Designing a nanobody against a DUF2185 protein

The target was a DUF2185 domain-containing protein from Bacteroidota, or possibly one domain of it: MSKQFKENLDTAVFTSNYIMKENYPVVYVVHHEDGTWDFWGEQIIDESEIIVVSLRQILDIDPTILELNDLPVAFTAMRKSREDPWMVASKN

The starting design was a nanobody of 123 residues: QVQLQESGGGLVQPGGSLRLSCAASGDFDSVFAVGWYRQAPGHQRELVAVKVTGGEPTYTESVKGRFTISRDNARKMVYLQMNSLKPEDTAVYYCNAKKLPSGSIYGEYSSYWGQGTQVTVSS

Residues are numbered sequentially along each chain, not by an antibody scheme. Every structure and every verdict on binding came from prediction rather than measurement.

In the starting design, CDR1 placed Phe32 against target Glu47 and Ile50, and Ala33 against target Phe14. CDR2 met target Ile50 and Val52, while CDR3 spread across target Phe14, Tyr28, His32, Asp38, Trp40 and Ile45. The framework also took part, with Tyr37 hydrogen-bonded to target Thr36 and Trp113 resting on target Asp34. Each new design was made from the best one so far, called the parent.

1. Isoleucine 105 was changed to lysine and tyrosine 106 to glycine, both in CDR3. Ile105 had no stable partner, while Tyr106 lay against target Tyr28 and Met78 and made a backbone hydrogen bond to target Trp40. The design was predicted to outperform the parent and replaced it. Lys105 only grazed target Glu42, Gln43 and Ile45, and Gly106 grazed target Trp40 and Ile45. These sparse contacts did not explain the gain, though a positive charge may have suited this acidic target loop.

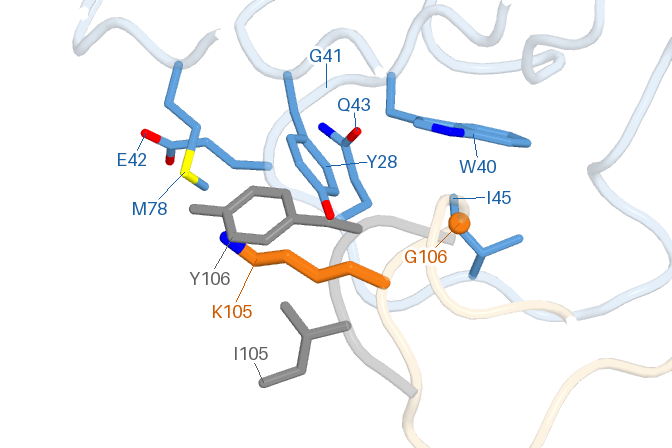
Tyrosine 106 to glycine and isoleucine 105 to lysine near target Tyr28, Trp40 and Glu42, with old side chains gray, new ones orange and target residues blue. Here and below, any dashes link polar atoms that lie close in one sampled model; the discussion ignores those that don't recur across predictions.

2. Threonine 58 went to valine in CDR2, with leucine 100 to lysine and proline 101 to isoleucine in CDR3. Thr58 had touched target Val52, Leu100 had touched target Ile45, and Pro101 had no regular contact. All told, the variant was predicted to bind more strongly, and it became the parent. Val58 kept the old contact and Ile101 stayed free. Lys100 lay along target Ile45 and Asp46 and hydrogen-bonded to the Ile45 backbone. Gly106 gained a backbone hydrogen bond with target Gln43 and Glu108 bonded to target Tyr28, while Ser104 lost a backbone bond with target Ile45. Lysine plausibly suited a site both greasy and acidic, but its share was not isolated.

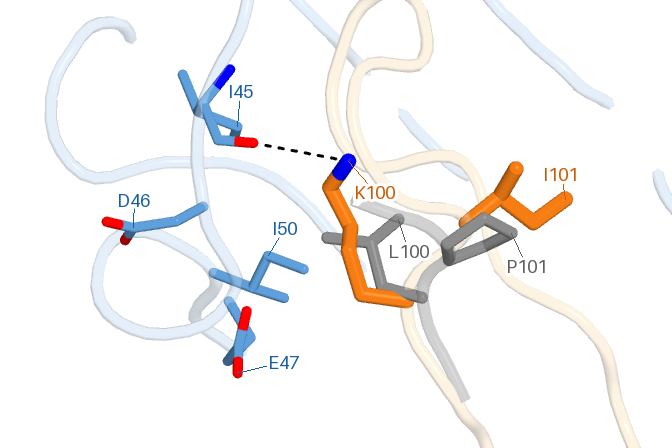
Leucine 100 to lysine and proline 101 to isoleucine beside target Ile45, Asp46 and Glu47.

3. This design combined lysine 105 to glutamate, glutamate 108 to isoleucine and tyrosine 109 to histidine in CDR3. In the parent, Lys105 touched target Tyr28 and Met78, Glu108 hydrogen-bonded to target Tyr28, and Tyr109 to target His32 and Asp38. In the model it looked like a far worse binder than the parent. His109 kept the bond to Asp38 but not to His32, and binder Tyr37 lost its bond to target Thr36. Either loss may have contributed.

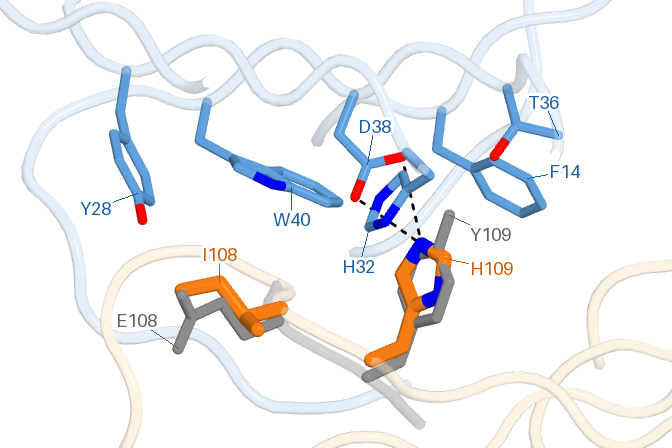
Tyrosine 109 to histidine and glutamate 108 to isoleucine with target Tyr28, His32 and Asp38.

4. Glycine 107 went to isoleucine, glutamate 108 to alanine and serine 111 to histidine, all in CDR3. Gly107 had skimmed target Trp40, Ile45 and Ile50, Glu108 had held target Tyr28, and Ser111 had brushed target Asp34. I'd call the set a clear loser for predicted binding, by a large margin. Ile107 pressed on Trp40 and Ile50, and His111 bonded to target His32 and Asp34, but Ala108 left Tyr28 and binder Tyr37 lost its hydrogen bond. Added bulk may have unsettled the loop.

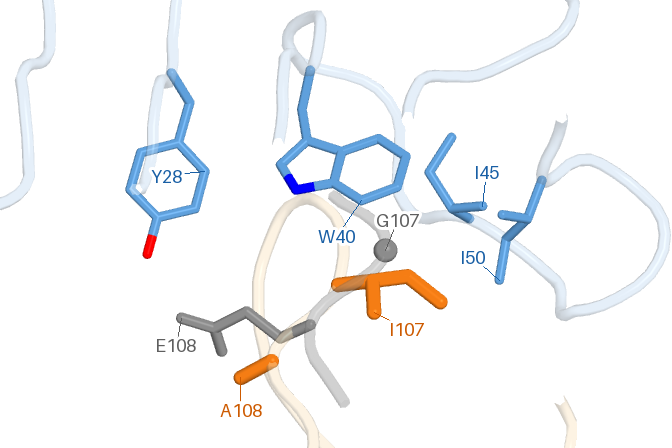
Glycine 107 to isoleucine and glutamate 108 to alanine near target Tyr28, Trp40 and Ile50.

5. Serine 104, which lightly touched target Ile44 from CDR3, was changed to proline, and glycine 107, beside target Trp40, to leucine. The substitutions sharply reduced predicted affinity. Leu107 settled against target Trp40, Ile45 and Ile50, Pro104 found no partner, and binder Tyr37 again lost its bond. Both substitutions restrict the backbone, which may have outweighed the hydrophobic contact.

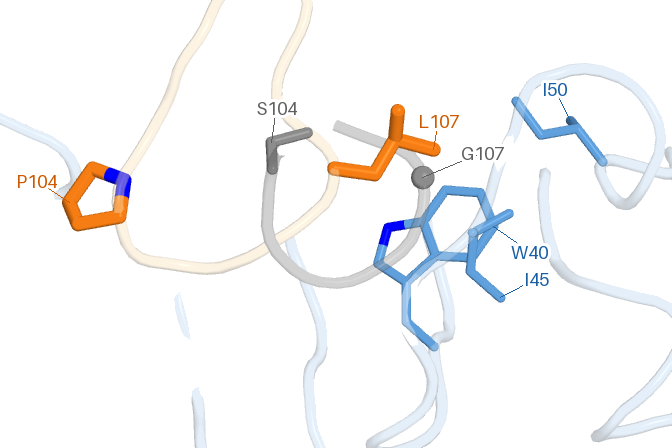
Glycine 107 to leucine and serine 104 to proline with target Trp40, Ile45 and Ile50.

6. Glycine 107, in loose contact with target Trp40, Ile45 and Ile50, was changed to alanine alone. The binder was computed to fall far short of the parent. Ala107 fitted against all three residues, and binder Gly106 gained a backbone bond with target Ile45, so the contacts did not explain the loss. Since a methyl group was enough, the loop probably needed glycine's small size or its unusual backbone angles.

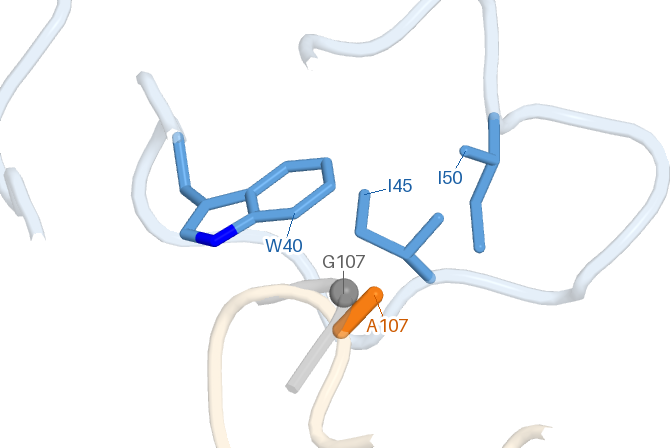
Glycine 107 to alanine among target Trp40, Ile45 and Ile50.

7. In CDR3, lysine 98, which rested on target Phe14, went to isoleucine, and glutamate 108, bonded to target Tyr28, went to threonine. Overall, the variant was expected to bind far more weakly than the parent. It could not be placed reliably on the target, so there were no contacts to suggest a cause.

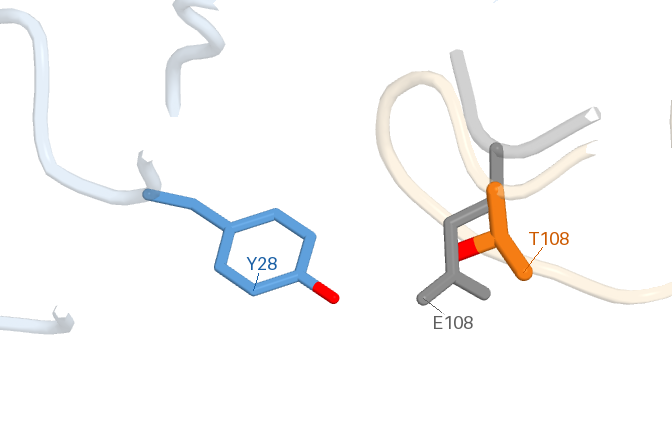
Glutamate 108 to threonine beside target Tyr28.

8. Glycine 107 to asparagine was paired with glutamate 108 to proline, replacing the residues beside target Trp40 and Tyr28. As modelled, the variant looked much worse than the parent. Asn107 hydrogen-bonded to the backbone of target Gln43 and Ile45, but binder Gly106 lost its own bond to Gln43, and Pro108 came away from the target. Removing a glycine while adding a proline may have strained the loop.

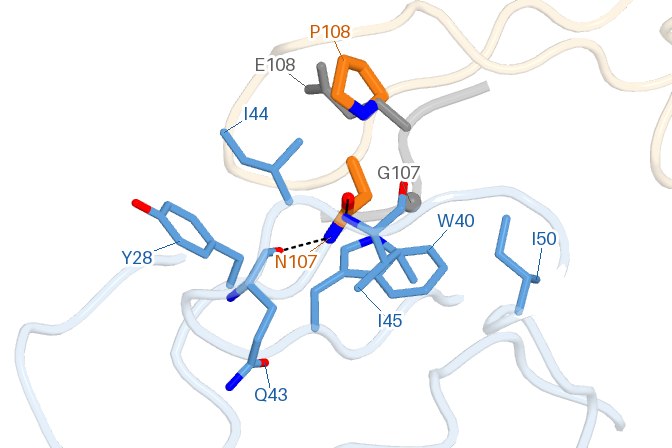
Glycine 107 to asparagine and glutamate 108 to proline near target Tyr28, Trp40, Gln43 and Ile45.

9. Alanine 33 was changed to isoleucine and lysine 100 to isoleucine. Ala33 had just reached target Phe14, and Lys100 had engaged target Ile45 and Asp46. I'd call the pair a heavy loser for predicted binding. No dependable arrangement of the complex emerged. An isoleucine side chain cannot donate lysine's hydrogen bond, but crowding at position 33 was also possible.

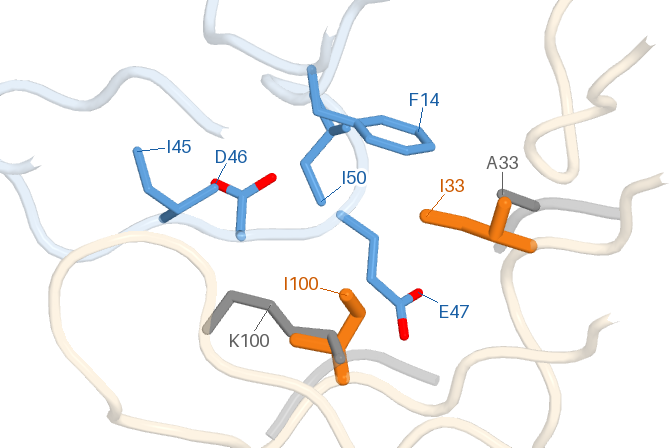
Lysine 100 to isoleucine and alanine 33 to isoleucine with target Phe14, Ile45 and Asp46.

10. Glycine 106 went to glutamate, glutamate 108 to leucine and serine 111 to glycine. Gly106 had bonded to the backbone of target Gln43, Glu108 had bonded to target Tyr28, and Ser111 lay near target Asp34. The substitutions greatly lowered computed affinity. Glu106 exchanged Gln43 for target Tyr28 and Trp40, much like the original tyrosine, and Leu108 moved to target Val30. This suggested a less favorable seating of CDR3.

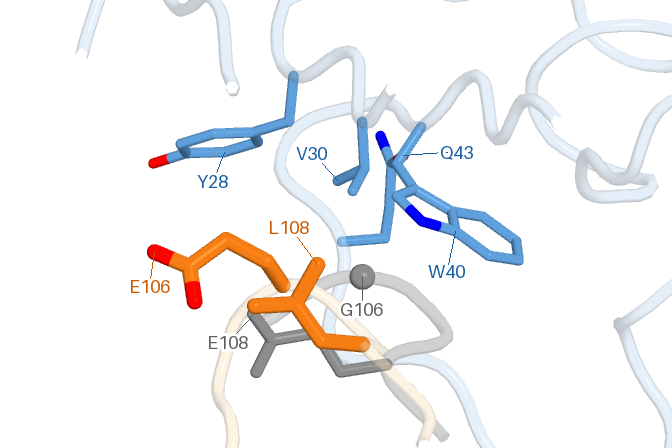
Glycine 106 to glutamate and glutamate 108 to leucine near target Tyr28, Val30, Trp40 and Gln43.

11. Glycine 106 to serine, tyrosine 109 to tryptophan and serine 111 to alanine altered the partners of target Gln43, of His32 and Asp38, and of Asp34, respectively. The binder was predicted to underperform the parent by a wide margin. Trp109 covered target Phe14, His32, Asp38 and Trp40 without tyrosine's hydrogen bonds, Ser106 lacked the bond to Gln43, and Ala111 made no lasting contact. A larger ring apparently did not make up for these losses.

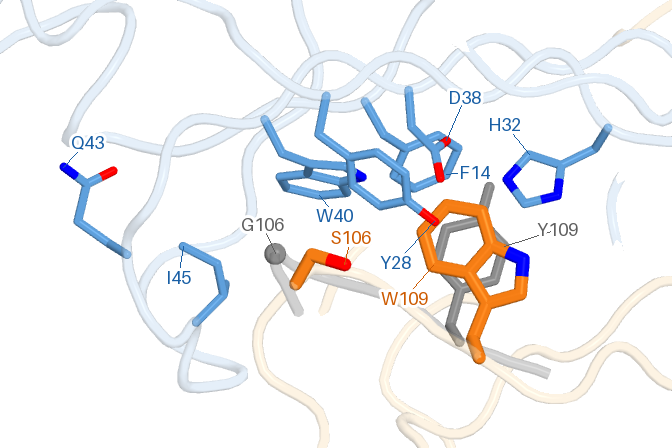
Tyrosine 109 to tryptophan and glycine 106 to serine with target His32, Asp38, Trp40 and Gln43.

12. Phenylalanine 32 went to tyrosine, serine 104 to leucine and glycine 107 to aspartate. Phe32 had leaned on target Glu47 and Ile50, while Ser104 brushed target Ile44 and Gly107 lay by target Trp40. Taken together, the changes made predicted binding far weaker. The model gave no trustworthy placement, although losing Gly107 may have been enough, as it was with alanine.

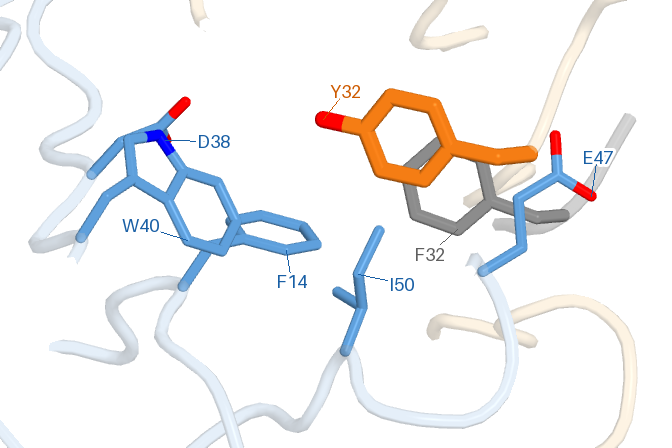
Phenylalanine 32 to tyrosine near target Phe14, Glu47 and Ile50.

13. Valine 50, touching target Val52 from CDR2, was changed to leucine. With it came serine 104 to threonine and serine 111 to glutamate, near target Ile44 and Asp34. The variant looked far poorer than the parent in prediction. Leu50 switched to target Phe14, Thr104 gained a backbone bond with target Ile45, and binder Tyr37 lost its bond. Glu111 sat close to Asp34, so charge repulsion was one plausible cost.

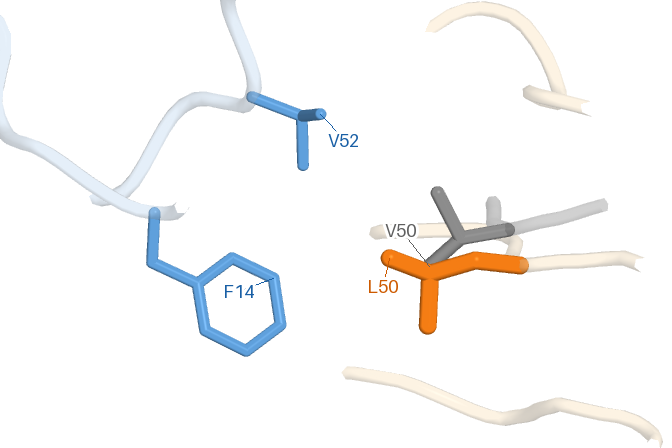
Valine 50 to leucine with target Phe14 and Val52.

14. Alanine 33 went to proline, valine 58 to glycine and glycine 106 to valine. The old residues had met target Phe14, Val52 and Gln43, respectively. I'd call this design a large loss for modelled binding. The nanobody shifted, with Pro33 on Phe14, Gly58 scarcely reaching Val52, and Val106 on target Trp40 and Ile45. Hydrogen bonds to target Gln43, Thr36 and His32 disappeared, which probably cost more than the new packing returned.

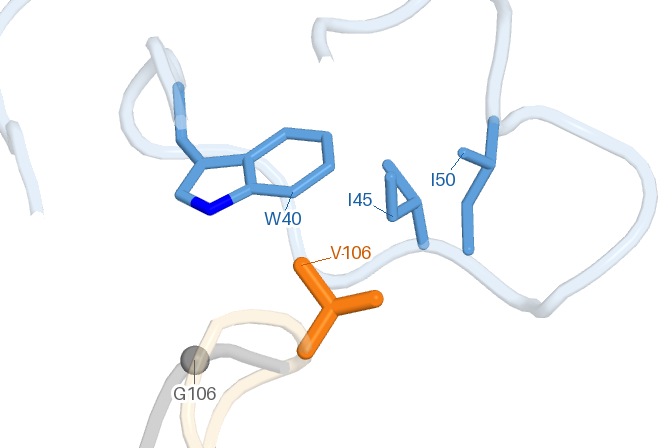
Glycine 106 to valine near target Trp40, Ile45 and Ile50, with the old binder laid onto the new pose.

15. Tyrosine 109, which lay against target His32 and Asp38 and hydrogen-bonded to both, was changed to isoleucine alone. The substitution strongly reduced predicted affinity. Ile109 touched only target Trp40, and a new salt bridge from binder Lys98 to target Asp34 did not compensate. This polar site seemed to need tyrosine's combination of ring, reach and hydroxyl group.

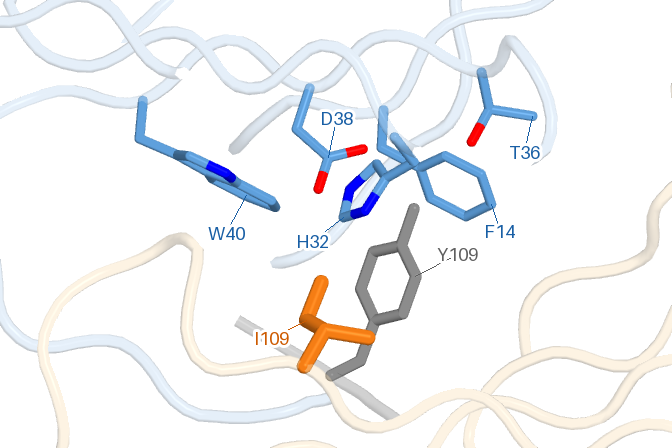
Tyrosine 109 to isoleucine beside target His32, Asp38 and Trp40.

16. Glycine 107 went to phenylalanine, glutamate 108 to phenylalanine and tyrosine 109 to asparagine, along the stretch that met target Trp40, Tyr28, His32 and Asp38. The binder was computed to perform far below the parent. Phe107 covered target Trp40, Ile45 and Ile50, Phe108 moved to target Val30, and Asn109 bonded only to Asp38. Binder Tyr37 and Lys100 both lost their hydrogen bonds. Replacing either Gly107 or Tyr109 could plausibly have accounted for the drop.

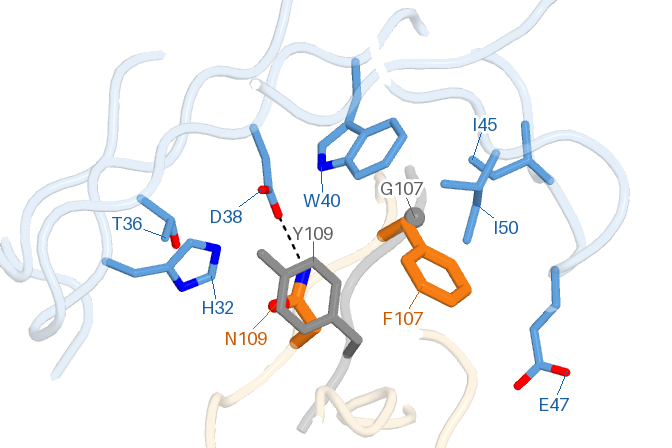
Tyrosine 109 to asparagine and glycine 107 to phenylalanine with target His32, Asp38, Trp40 and Ile45.

17. Glutamate 108, which rested on target Tyr28 and hydrogen-bonded to it, was changed to arginine alone. All told, the variant was predicted to bind more strongly than the parent, and the substitution was kept. Arg108 lay against Tyr28 without the hydrogen bond, so that bond was evidently dispensable. Binder Lys105 gained a salt bridge with target Glu42, Lys100 reached target Glu47, and Tyr37 met target Asp34. Reversing the charge probably suited the acidic surface while preserving contact with the ring.

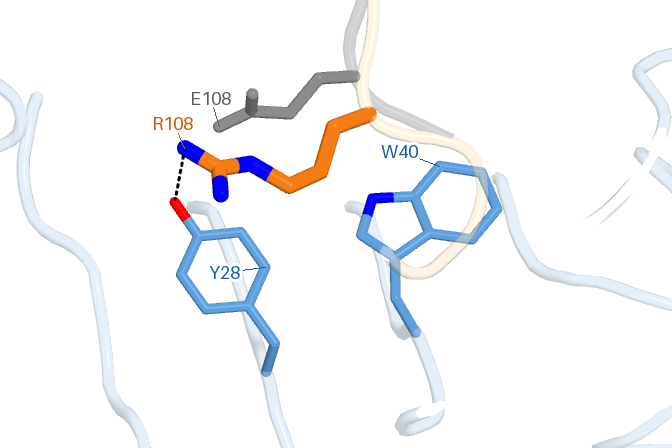
Glutamate 108 to arginine near target Tyr28 and Trp40.

Design 17 was the best overall, with a confidently modelled interface and far better predicted binding than the start. It carried Val58, Lys100, Ile101, Lys105, Gly106 and Arg108.

Its sequence was: QVQLQESGGGLVQPGGSLRLSCAASGDFDSVFAVGWYRQAPGHQRELVAVKVTGGEPVYTESVKGRFTISRDNARKMVYLQMNSLKPEDTAVYYCNAKKKISGSKGGRYSSYWGQGTQVTVSS

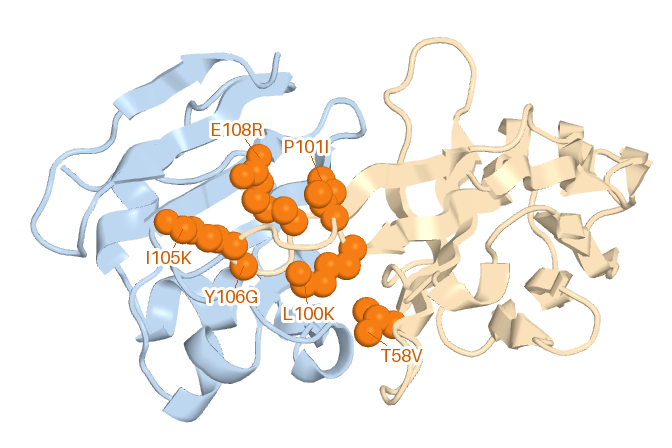
The whole final complex, with the target pale blue, the binder pale orange and side chains that differ from the start as orange spheres.

Against this target, the predictions favored a positively charged CDR3, with Lys100 along target Ile45 to Glu47, Lys105 at target Glu42 and Arg108 on target Tyr28, though only the arginine was tested alone. They favored glycine at binder position 107 and, less certainly, at 106, whose backbone bonded to target Gln43. Position 109 did best as a tyrosine bridging target His32 and Asp38. Around this core, the best design kept hydrophobic Phe32, Val50 and Val58 over target Ile50 and Val52, Lys98 on target Phe14, and aromatic Tyr37 and Trp113 by target Asp34 and Thr36.

The predictions went against every side chain tried at binder position 107, even those that added contacts, and against every replacement of Tyr109. Designs that introduced an acidic residue also fared poorly, although each carried other substitutions.